# An antibody Fv against the UPF0250 protein PSPTO_4820

The target, UPF0250 protein PSPTO_4820 of Pseudomonas syringae pv. tomato: MTDTDIKSHKIEFPCVDYPIKVIGDTSAGFTAAVMEVLEKHAQVDAKTLAERQSSNGKYTTVQLHIIATSEDQLRDINSALRATGFVHMVL

The starting Fv: VH: QVQLVQSGAEVKKPGSSVKVSCKASGYTFTSYTISWVRQAPGQGLEWIGGIQVFISFPNYNAKFQGRVTITVDKSTTTAYMELSSLRSEDTAVYFCARQYFEDEYFFHDVWGQGTTVTVSS VL: DIQMTQSPSSLSASVGDRVTITCKASQSIYDDLAWYQQKPGKAPKFLIYAASSLASGVPDRFSGSGSGTDFTLTISSLQPEDFATYFCQQNRSKPWTFGQGTKLEIK

This is the structural model for those sequences.
């Protein structure tokens, strides 16, 4: 199931294979900061971690799967990620 | 077809609140962000805030923080913007718009028709 | 906040003219710039993203260019339906900010 398929459908919780995508400015330590937040709020599947830079290198995307337990948890994750100051978008 | 249809014009007194609705159709509502943008008479556009619909996560322009609340009702595919403690300078047309994300770019591809809010004593 | 400054504020031109509208950001926004067209009493209409990528259905007489802080919108041969106000918007960092607009009027 793709990221688009998951977010296009009503999610049943817990979602044991929830794809999360975090986009921010390319910088040293971005991925580590993202992982620190995610690990505090969810069980992460670290083997699913992928990093990608945008074609012009201005953004880095961190993608991985987590166990999503509720909408409240996802909101808390979003709030914590944005509080880092490095994040432009959480999908 | 993708559509955003807003509630009708409002006339309000200073100090009161207004709540504008934005009904979405023709697309998967939960996959996008809805932004709210206003335009005072004869002036430019000002972003008020937006809401990531899937998780009901609002984000506000600091200028409006404390006076604005943006919410969604997923069951009716409707977004709402409530502005409180209204002043005469809040007189404007209020637009909702779908915020689209394509290849790391954000833009507002579909706009509601606008809701005129007039604040007068 | 990133400030967006357009010039000119208004412009008079004739059908068939080539016009250029500029937009300047107070700091680098890379190519994170969109253009919108707005006619009186109507919502903005999306024209361009990524400084130069045309939205679907936009005539190819419209073009955008620039990166960093300096951007242009060009209409190569004005048509009657192009008389409107044009806004740029940066989408590099929130709050999203718009230029004050350029009103394009018939001469």
């Amino acid at each position: 199931m793709t990221d688009t398929d998951i977010k296009s459908h009503k999610i049943e919780f817990p979602c044991v294979d929830y794809p999360i995508k975090v986009i921010g400015d390319t910088s040293a330590g971005f991925t580590a900061a993202v992982m620190e937040v995610l690990e505090k709020h969810a069980q992460v599947d670290a083997k699913t971690l992928a990093e990608r830079q945008s074609s012009n290198g201005k953004y880095t995307t961190v993608q991985l799967h987590i166990i999503a337990t509720s909408e409240d948890q996802l909101r808390d994750i979003n709030s914590a990620l944005r509080a880092t100051g490095f994040v432009h978008m959480v999908l | 077809q993708v559509q955003l249809v807003q509630s009708g014009a409002e006339v309000k007194k200073p100090g009161s609140s207004v709540k504008v609705s934005c009904k979405a159709s023709g697309y998967t509502f939960t996959s996008y962000t809805i932004s709210w943008v206003r335009q005072a008479p004869g002036q430019g556009l000002e972003w008020i805030g937006g809401i990531q619909v899937f998780i009901s996560f609002p984000n506000y322009n600091a200028k409006f923080q404390g006076r604005v609340t943006i919410t969604v009702d997923k069951s009716t595919t409707t977004a709402y913007m409530e502005l409180s403690s209204l002043r005469s300078e809040d007189t404007a047309v209020y637009f909702c718009a779908r915020q689209y994300f394509e290849d790391e770019y954000f833009f507002h591809d579909v706009w509601g028709q606008g809701t005129t809010v007039t604040v007068s004593s | 906040d990133i400030q967006m400054t357009q010039s000119p504020s208004s412009l008079s031109a004739s059908v068939g003219d080539r016009v250029t509208i500029t937009c300047k950001a107070s700091q680098s926004i890379y190519d994170d710039l969109a253009w919108y067209q707005q006619k009186p009493g109507k919502a903005p209409k999306f024209l361009i993203y990524a400084a130069s990528s045309l939205a679907s259905g936009v005539p190819d007489r419209f073009s955008g260019s620039g990166s960093g802080t300096d951007f242009t919108l060009t209409i190569s041969s004005l048509q009657p339906e192009d008389f409107a106000t044009y806004f740029c918007q940066q989408n590099r960092s929130k709050p999203w900010t718009f230029g004050q607009g350029t009103k394009l009027e018939i001469k």

The site spans a helical face (E71 to R82), strands bearing Y18, I23, D25, R52, Y59 and H88 to L91, and loops around H9 and S54 to K58. Antibody residues are marked heavy or light and numbered sequentially along each chain; unmarked residues are the target's. Every structure and binding outcome here comes from computational prediction, not measurement. Each round modifies the parent sequence, the best design so far.

## Round 1

The substitutions are heavy T28H, heavy F54D and light R92L. In the parent sequence, heavy T28 touches S8, heavy F54 rests on I11 and Y18, and light R92 pairs with D25 while hydrogen-bonding to Y59 and H88.

Introduce all three and what you get is a steep decline in predicted binding. No reliable complex emerges, so the cause is uncertain, though losing the D25 salt bridge may contribute. The set is dropped.

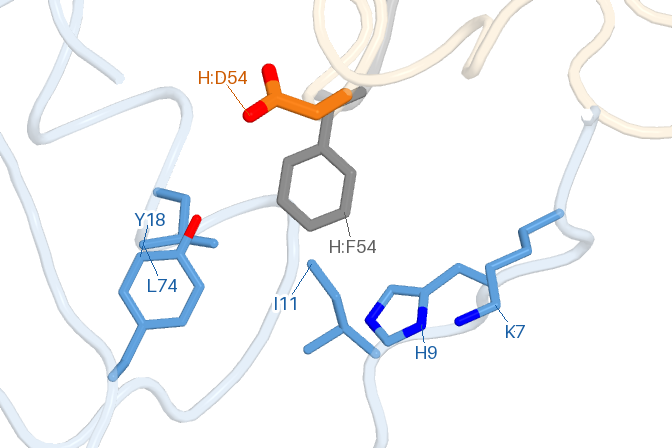
Heavy F54D near I11 and Y18, with the old side chain gray, the new one orange and target residues blue. Only one of the repeated predictions is pictured each time, with dashes for its possible hydrogen bonds; the text counts only contacts that most of the models share.

## Round 2

Light Y30E, D31H and R92K replace a ring lying against K58, an aspartate paired with K58, and the arginine paired with D25.

Under this variant, interaction is predicted to be strongly disfavoured, and the parent sequence stays. The Fv cannot be placed with confidence; disturbing neighbouring salt bridges together is a possible reason.

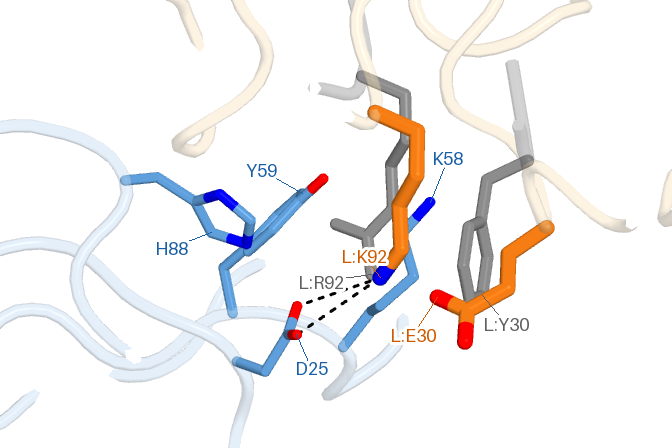
Light R92K and Y30E with D25, K58, Y59 and H88.

## Round 3

Heavy I55 nestles against L74, R75 and N78, while heavy E104 and light D31 form salt bridges with R52 and K58 respectively.

What is modeled here is heavy I55F and E104W with light D31S, and it appears to impair binding severely. No dependable pose results, perhaps because added bulk coincides with the loss of acids facing basic residues. None is kept.

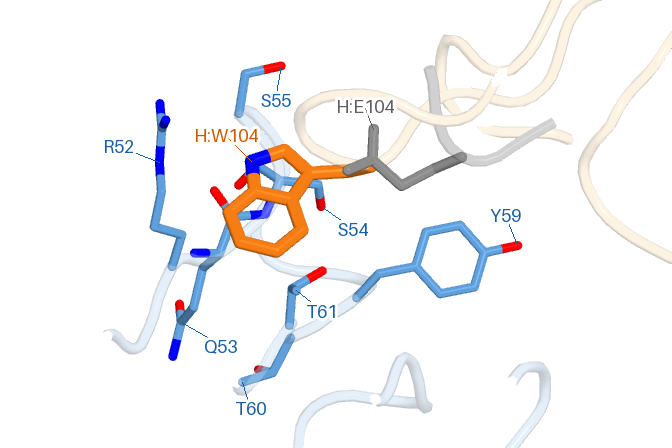
Heavy E104W beside R52, S54 and Y59.

## Round 4

Heavy F57E, F101M and E104L alter, respectively, a ring covering R75, N78, S79 and R82, a ring against I23 and L91, and the partner of R52.

The combination appears highly detrimental to predicted binding and is discarded. Without a trustworthy pose, lost aromatic packing cannot be separated from lost charge pairing.

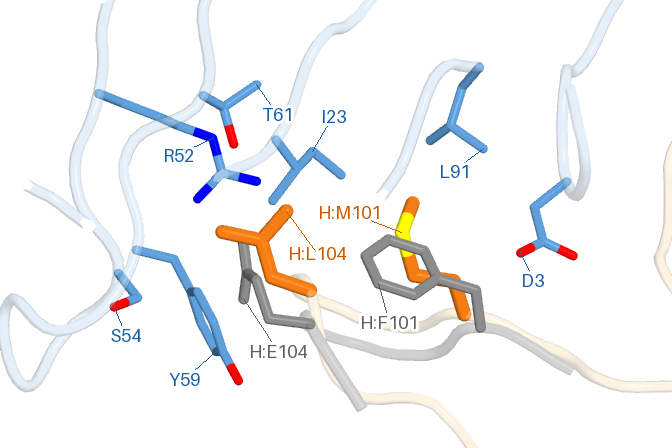
Heavy E104L and F101M with I23, R52, Y59 and L91.

## Round 5

Heavy F54N and F101Y accompany light W96Y. Heavy F54 contacts I11 and Y18, heavy F101 contacts I23 and L91, and light W96 has no lasting target contact.

Introduce these and what you get is a large improvement in predicted binding; all are carried forward. The pose shifts, and hydrogen bonds join heavy N54 to Y18, heavy Y101 to K21, and the unchanged heavy D103 to S55. Better polar matching plausibly helps, although no single substitution can take the credit.

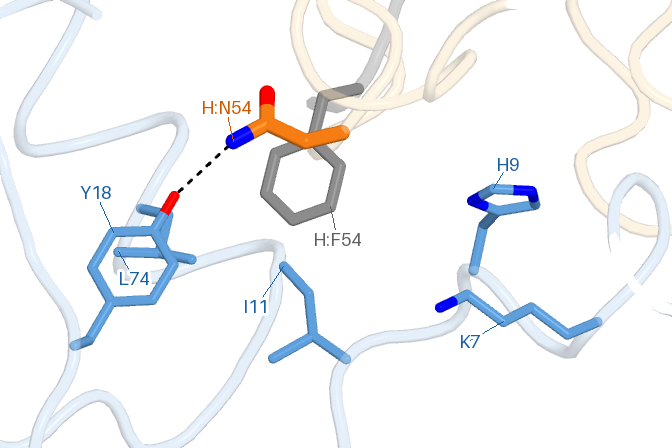
Heavy F54N with H9, I11 and Y18.

## Round 6

Heavy F57Y adds a hydroxyl to the ring against R75 and N78, and light N91F enlarges a residue that grazes H88.

Under this variant, interaction is expected to be disfavoured, so neither is kept. Heavy Y57 reaches R82 and hydrogen-bonds to S79, while light F91 stays marginal. The bonds from heavy N54 to Y18 and heavy Y101 to K21 disappear, which may outweigh the gain; either substitution could be responsible.

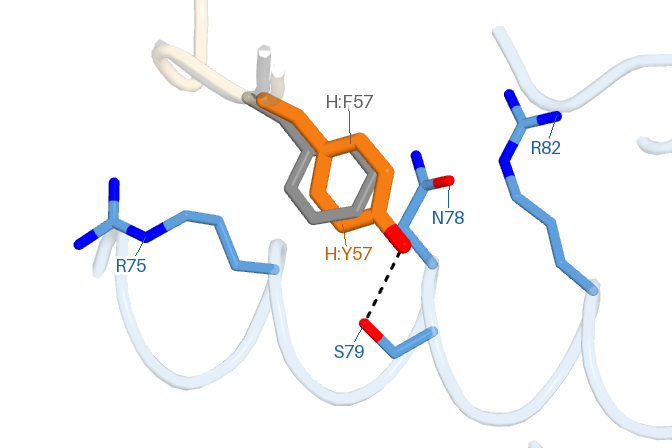
Heavy F57Y against R75, N78, S79 and R82.

## Round 7

Light Y30 leans on K58, and light N91 skims H88. The modeled change is light Y30E with N91Q, and it appears to enhance binding. Both join the parent sequence.

Light E30 keeps the K58 contact and adds a salt bridge, which may outweigh its proximity to the acidic D25. Light Q91 remains peripheral. Heavy Y101 gains M89 but loses its K21 bond, suggesting that bond is dispensable.

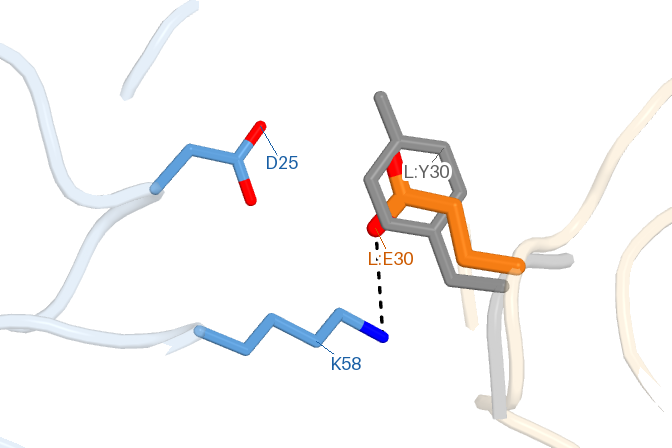
Light Y30E with D25 and K58.

## Round 8

Heavy N54F and D103E come with light Q91N. Heavy N54 hydrogen-bonds to Y18, heavy D103 touches S54 and bonds to the side chain and backbone of S55, and light Q91 grazes H88.

The set appears detrimental to predicted binding and is dropped. Heavy F54 regains I11 but cannot hydrogen-bond to Y18, heavy E103 only brushes R52 and S55, and light N91 stays marginal. Short polar side chains probably fit the heavy-chain positions better.

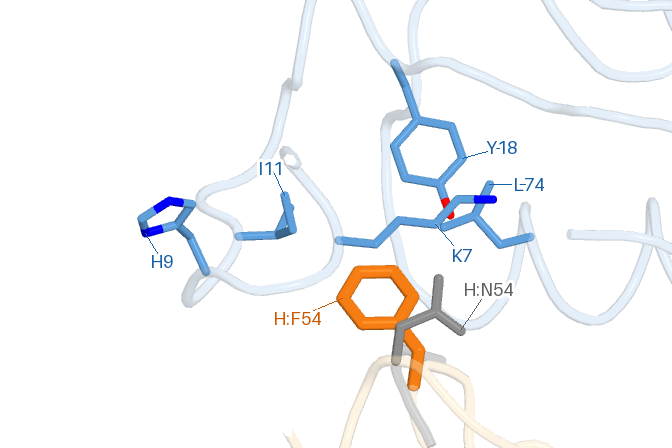
Heavy N54F near I11 and Y18.

## Round 9

Heavy D103E again lengthens the partner of S55, now alongside light K94E, which reverses a positive charge near R82.

Introduce this pair and what you get is no real shift in predicted binding, so the parent sequence stands. Light E94 forms a salt bridge with R82, while heavy E103 gives up the S55 hydrogen bonds. Gain and loss may cancel.

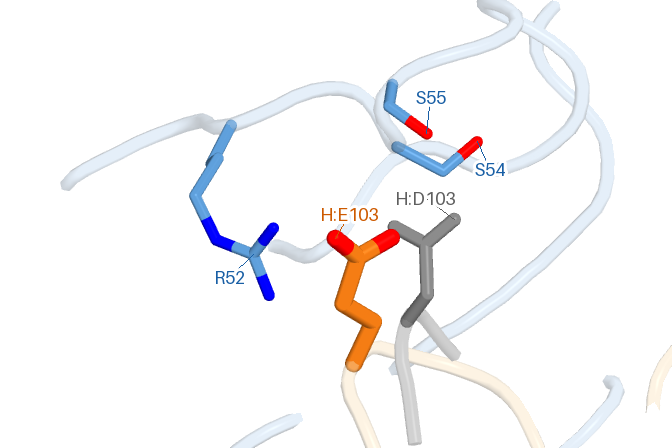
Heavy D103E with R52, S54 and S55.

## Round 10

Heavy S56T, F57D and D103Q change a serine at the fringe of E71 and R75, the ring spanning R75 to R82, and the aspartate holding S55.

Under this variant, interaction is predicted to be disfavoured, and it is set aside. The backbone of heavy T56 bonds to R75, and heavy D57 pairs with R82 but leaves N78 and S79. Heavy Q103 releases S55. The new salt bridge apparently cannot repay these losses.

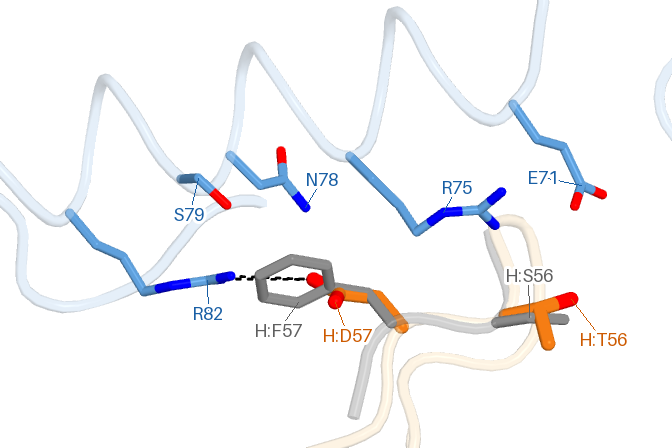
Heavy F57D and S56T with E71, R75 and R82.

## Round 11

Heavy I55 contacts L74, R75 and N78, heavy S56 skims E71 and R75, and heavy Y105 bonds to N56 and lies against Y59. What is modeled is heavy I55F, S56I and Y105R, and it appears to impair binding. The parent sequence stays.

In a shifted pose, heavy F55 reaches I20 and V90 but loses its backbone bond to R75. Heavy I56 grazes E71, and heavy R105 bonds to S55 instead of N56. Heavy F57 leaves R75 and S79, suggesting that extra bulk unseats this loop.

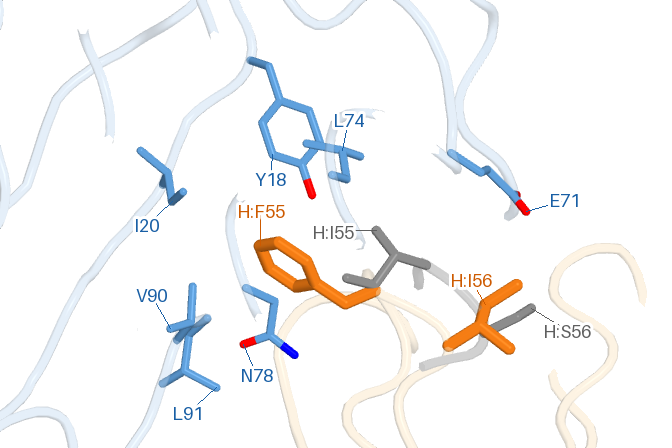
Heavy I55F and S56I with I20, E71, L74, N78 and V90.

## Round 12

Heavy Y27N, heavy F57A and light E30N replace a tyrosine without a steady partner, the ring on the helix, and a glutamate paired with K58.

Together they appear detrimental to computed binding and are not retained. Heavy N27 brushes T4, heavy A57 reaches only R75, and light N30 loses K58. Reduced helix coverage and the missing salt bridge are both plausible costs.

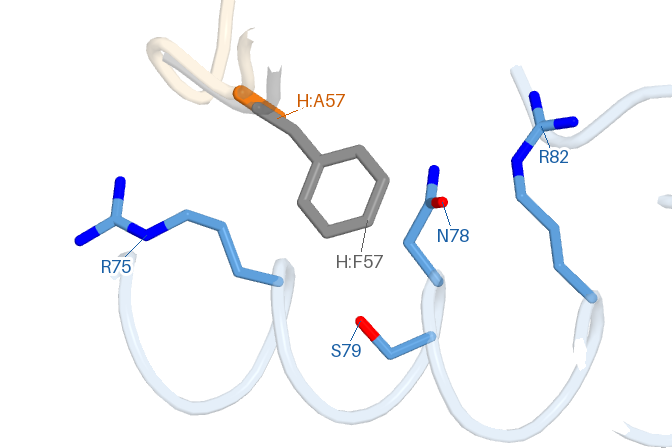
Heavy F57A facing R75, N78, S79 and R82.

## Round 13

Heavy Y101F, heavy D103N and light E30D are conservative changes to residues that respectively contact M89 and L91, hold S55, and pair with K58.

Introduce them and what you get is a decline in predicted binding; none is kept. Heavy F101 retains its packing and adds I23, but heavy N103 loses S55, and light D30 touches K58 without a salt bridge. These polar contacts seem sensitive to charge and reach.

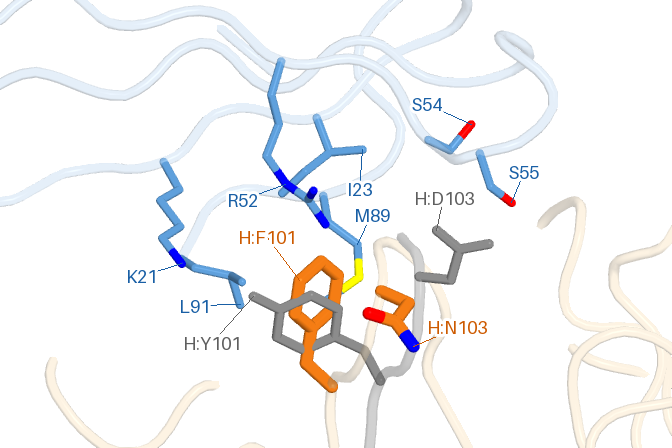
Heavy Y101F and D103N with I23, R52, S55, M89 and L91.

## Round 14

Heavy G26W enlarges a residue with no regular target contact, and heavy Y101L replaces the ring against M89 and L91.

Under this variant, interaction is predicted to be essentially unaffected, and the parent sequence is retained. Heavy W26 meets D3, and heavy L101 settles against I23. Heavy position 101 may accept different hydrophobic shapes, or the D3 contact may mask a loss.

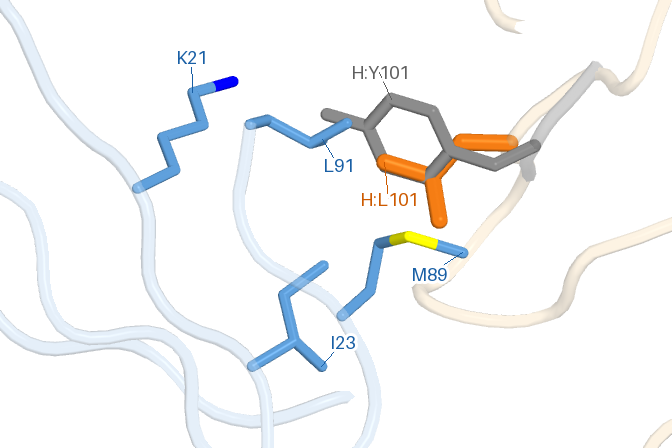
Heavy Y101L among K21, I23, M89 and L91.

## Round 15

Heavy N54 bonds to Y18, and heavy F57 spans the helix. The modeled change is heavy N54F with F57L, and it appears to impair binding. Both are dropped.

Heavy F54 touches K7, I11, Y18 and L74, while heavy L57 keeps only N78. Broader nonpolar contact seemingly fails to replace the Y18 hydrogen bond and the flat ring on the helix.

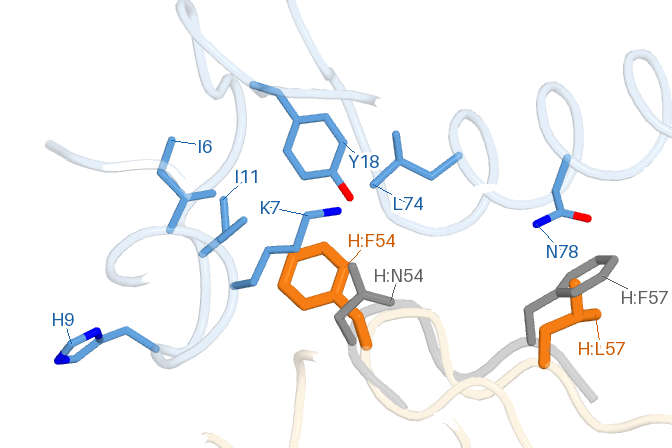
Heavy N54F and F57L with K7, I11, Y18, L74 and N78.

## Round 16

Heavy T28H, F57H and D103H put histidine in place of a threonine grazing H9, the ring on the helix, and the partner of S55.

The trio appears strongly detrimental to predicted binding and is discarded. The pose moves: heavy H28 engages I6 and S8, but heavy H57 and H103 scarcely reach R82 and S54. Contacts near the target's N-terminus seem a poor exchange for the helix and serine loop.

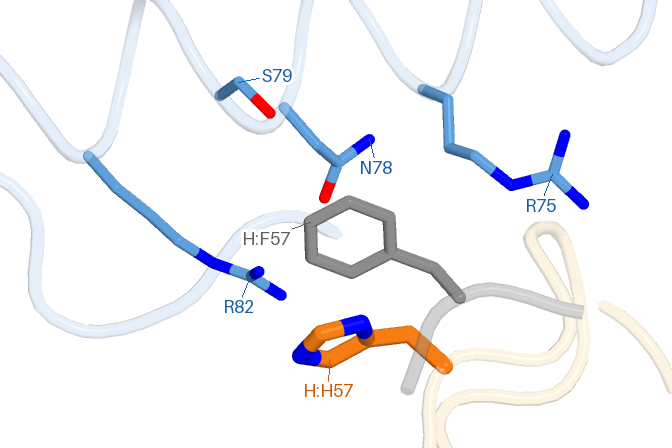
Heavy F57H beside R75, N78, S79 and R82.

## Round 17

Heavy T28I and F57Y are combined with light K94E. Heavy T28 skims H9, heavy F57 covers R75, N78, S79 and R82, and light K94 sits near the like-charged R82.

Introduce these and what you get is a slight improvement in predicted binding, making a new parent sequence. Heavy I28 rests against H9, and heavy Y57 keeps its packing while hydrogen-bonding to S79. Light E94 hardly contacts R82, so any benefit there probably comes from relieved repulsion. The individual contributions are unresolved.

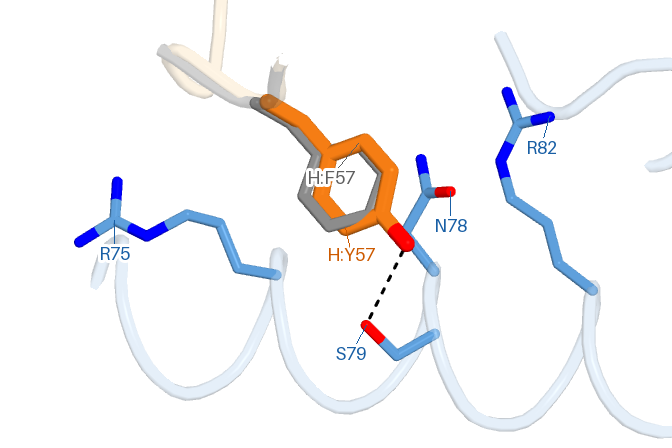
Heavy F57Y with R75, N78, S79 and R82.

## Round 18

Heavy Y57S, heavy D103Y and light D32W replace the tyrosine on the helix, the aspartate holding S55, and an aspartate bonded to K58 and Y59.

Under this variant, interaction is predicted to be strongly disfavoured, and the parent sequence stays. In an altered pose, heavy Y103 spreads over R52, Q53, S54, Y59 and T61. However, heavy S57 disengages, light W32 loses K58, and heavy N54 loses its Y18 bond. One well-packed ring apparently cannot replace these dispersed anchors.

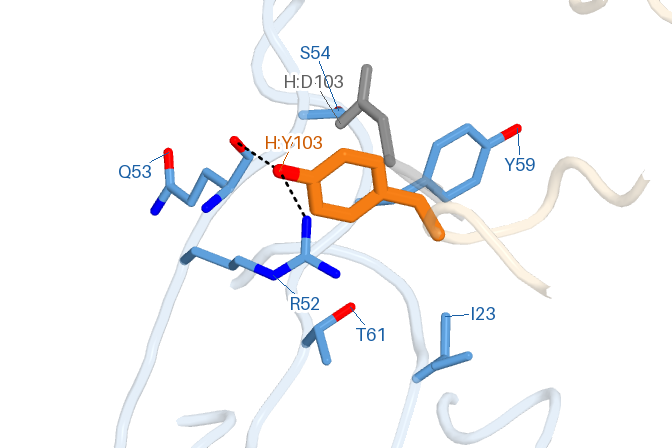
Heavy D103Y with R52, Q53, S54, Y59 and T61, the old binder overlaid on the new pose.

## The resulting design

The best design comes from round 17 and is predicted to bind far better than the start. It carries heavy T28I, F54N, F57Y and F101Y, with light Y30E, N91Q, K94E and W96Y.

Its sequence: VH: QVQLVQSGAEVKKPGSSVKVSCKASGYIFTSYTISWVRQAPGQGLEWIGGIQVNISYPNYNAKFQGRVTITVDKSTTTAYMELSSLRSEDTAVYFCARQYYEDEYFFHDVWGQGTTVTVSS VL: DIQMTQSPSSLSASVGDRVTITCKASQSIEDDLAWYQQKPGKAPKFLIYAASSLASGVPDRFSGSGSGTDFTLTISSLQPEDFATYFCQQQRSEPYTFGQGTKLEIK

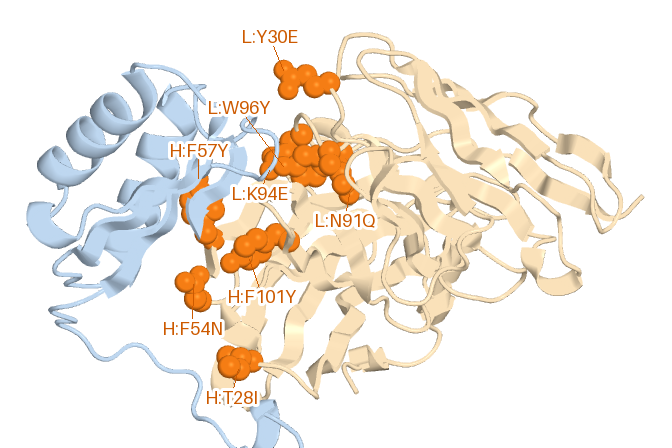
The final complex, with the target pale blue, the binder pale orange and side chains that differ from the start as orange spheres.

## What the target asks of a binder

Because the substitutions come in groups, preferences at single positions are inferences. On the helix, the predictions favour isoleucine at heavy 55 and phenylalanine or tyrosine at heavy 57. The strand from H88 to L91 takes hydrophobic packing from heavy Y101 and F106, with some apparent latitude at heavy 101.

Elsewhere they favour closely fitted polar groups: asparagine at heavy 54 for Y18, aspartate at heavy 103 for S55, and glutamate at heavy 104 for R52. Light E30, D31 and D32 surround K58 with negative charge, and light R92 answers D25. Removing the positive charge at light 94, near R82, may help modestly.

The predictions weigh against variants that give up the six-membered ring at heavy 57, crowd heavy 55 and 56, or strip away salt bridges. They also argue against trading the Y18 and S55 hydrogen bonds for extra contact with the target's N-terminal segment, which often grows in designs that fare no better.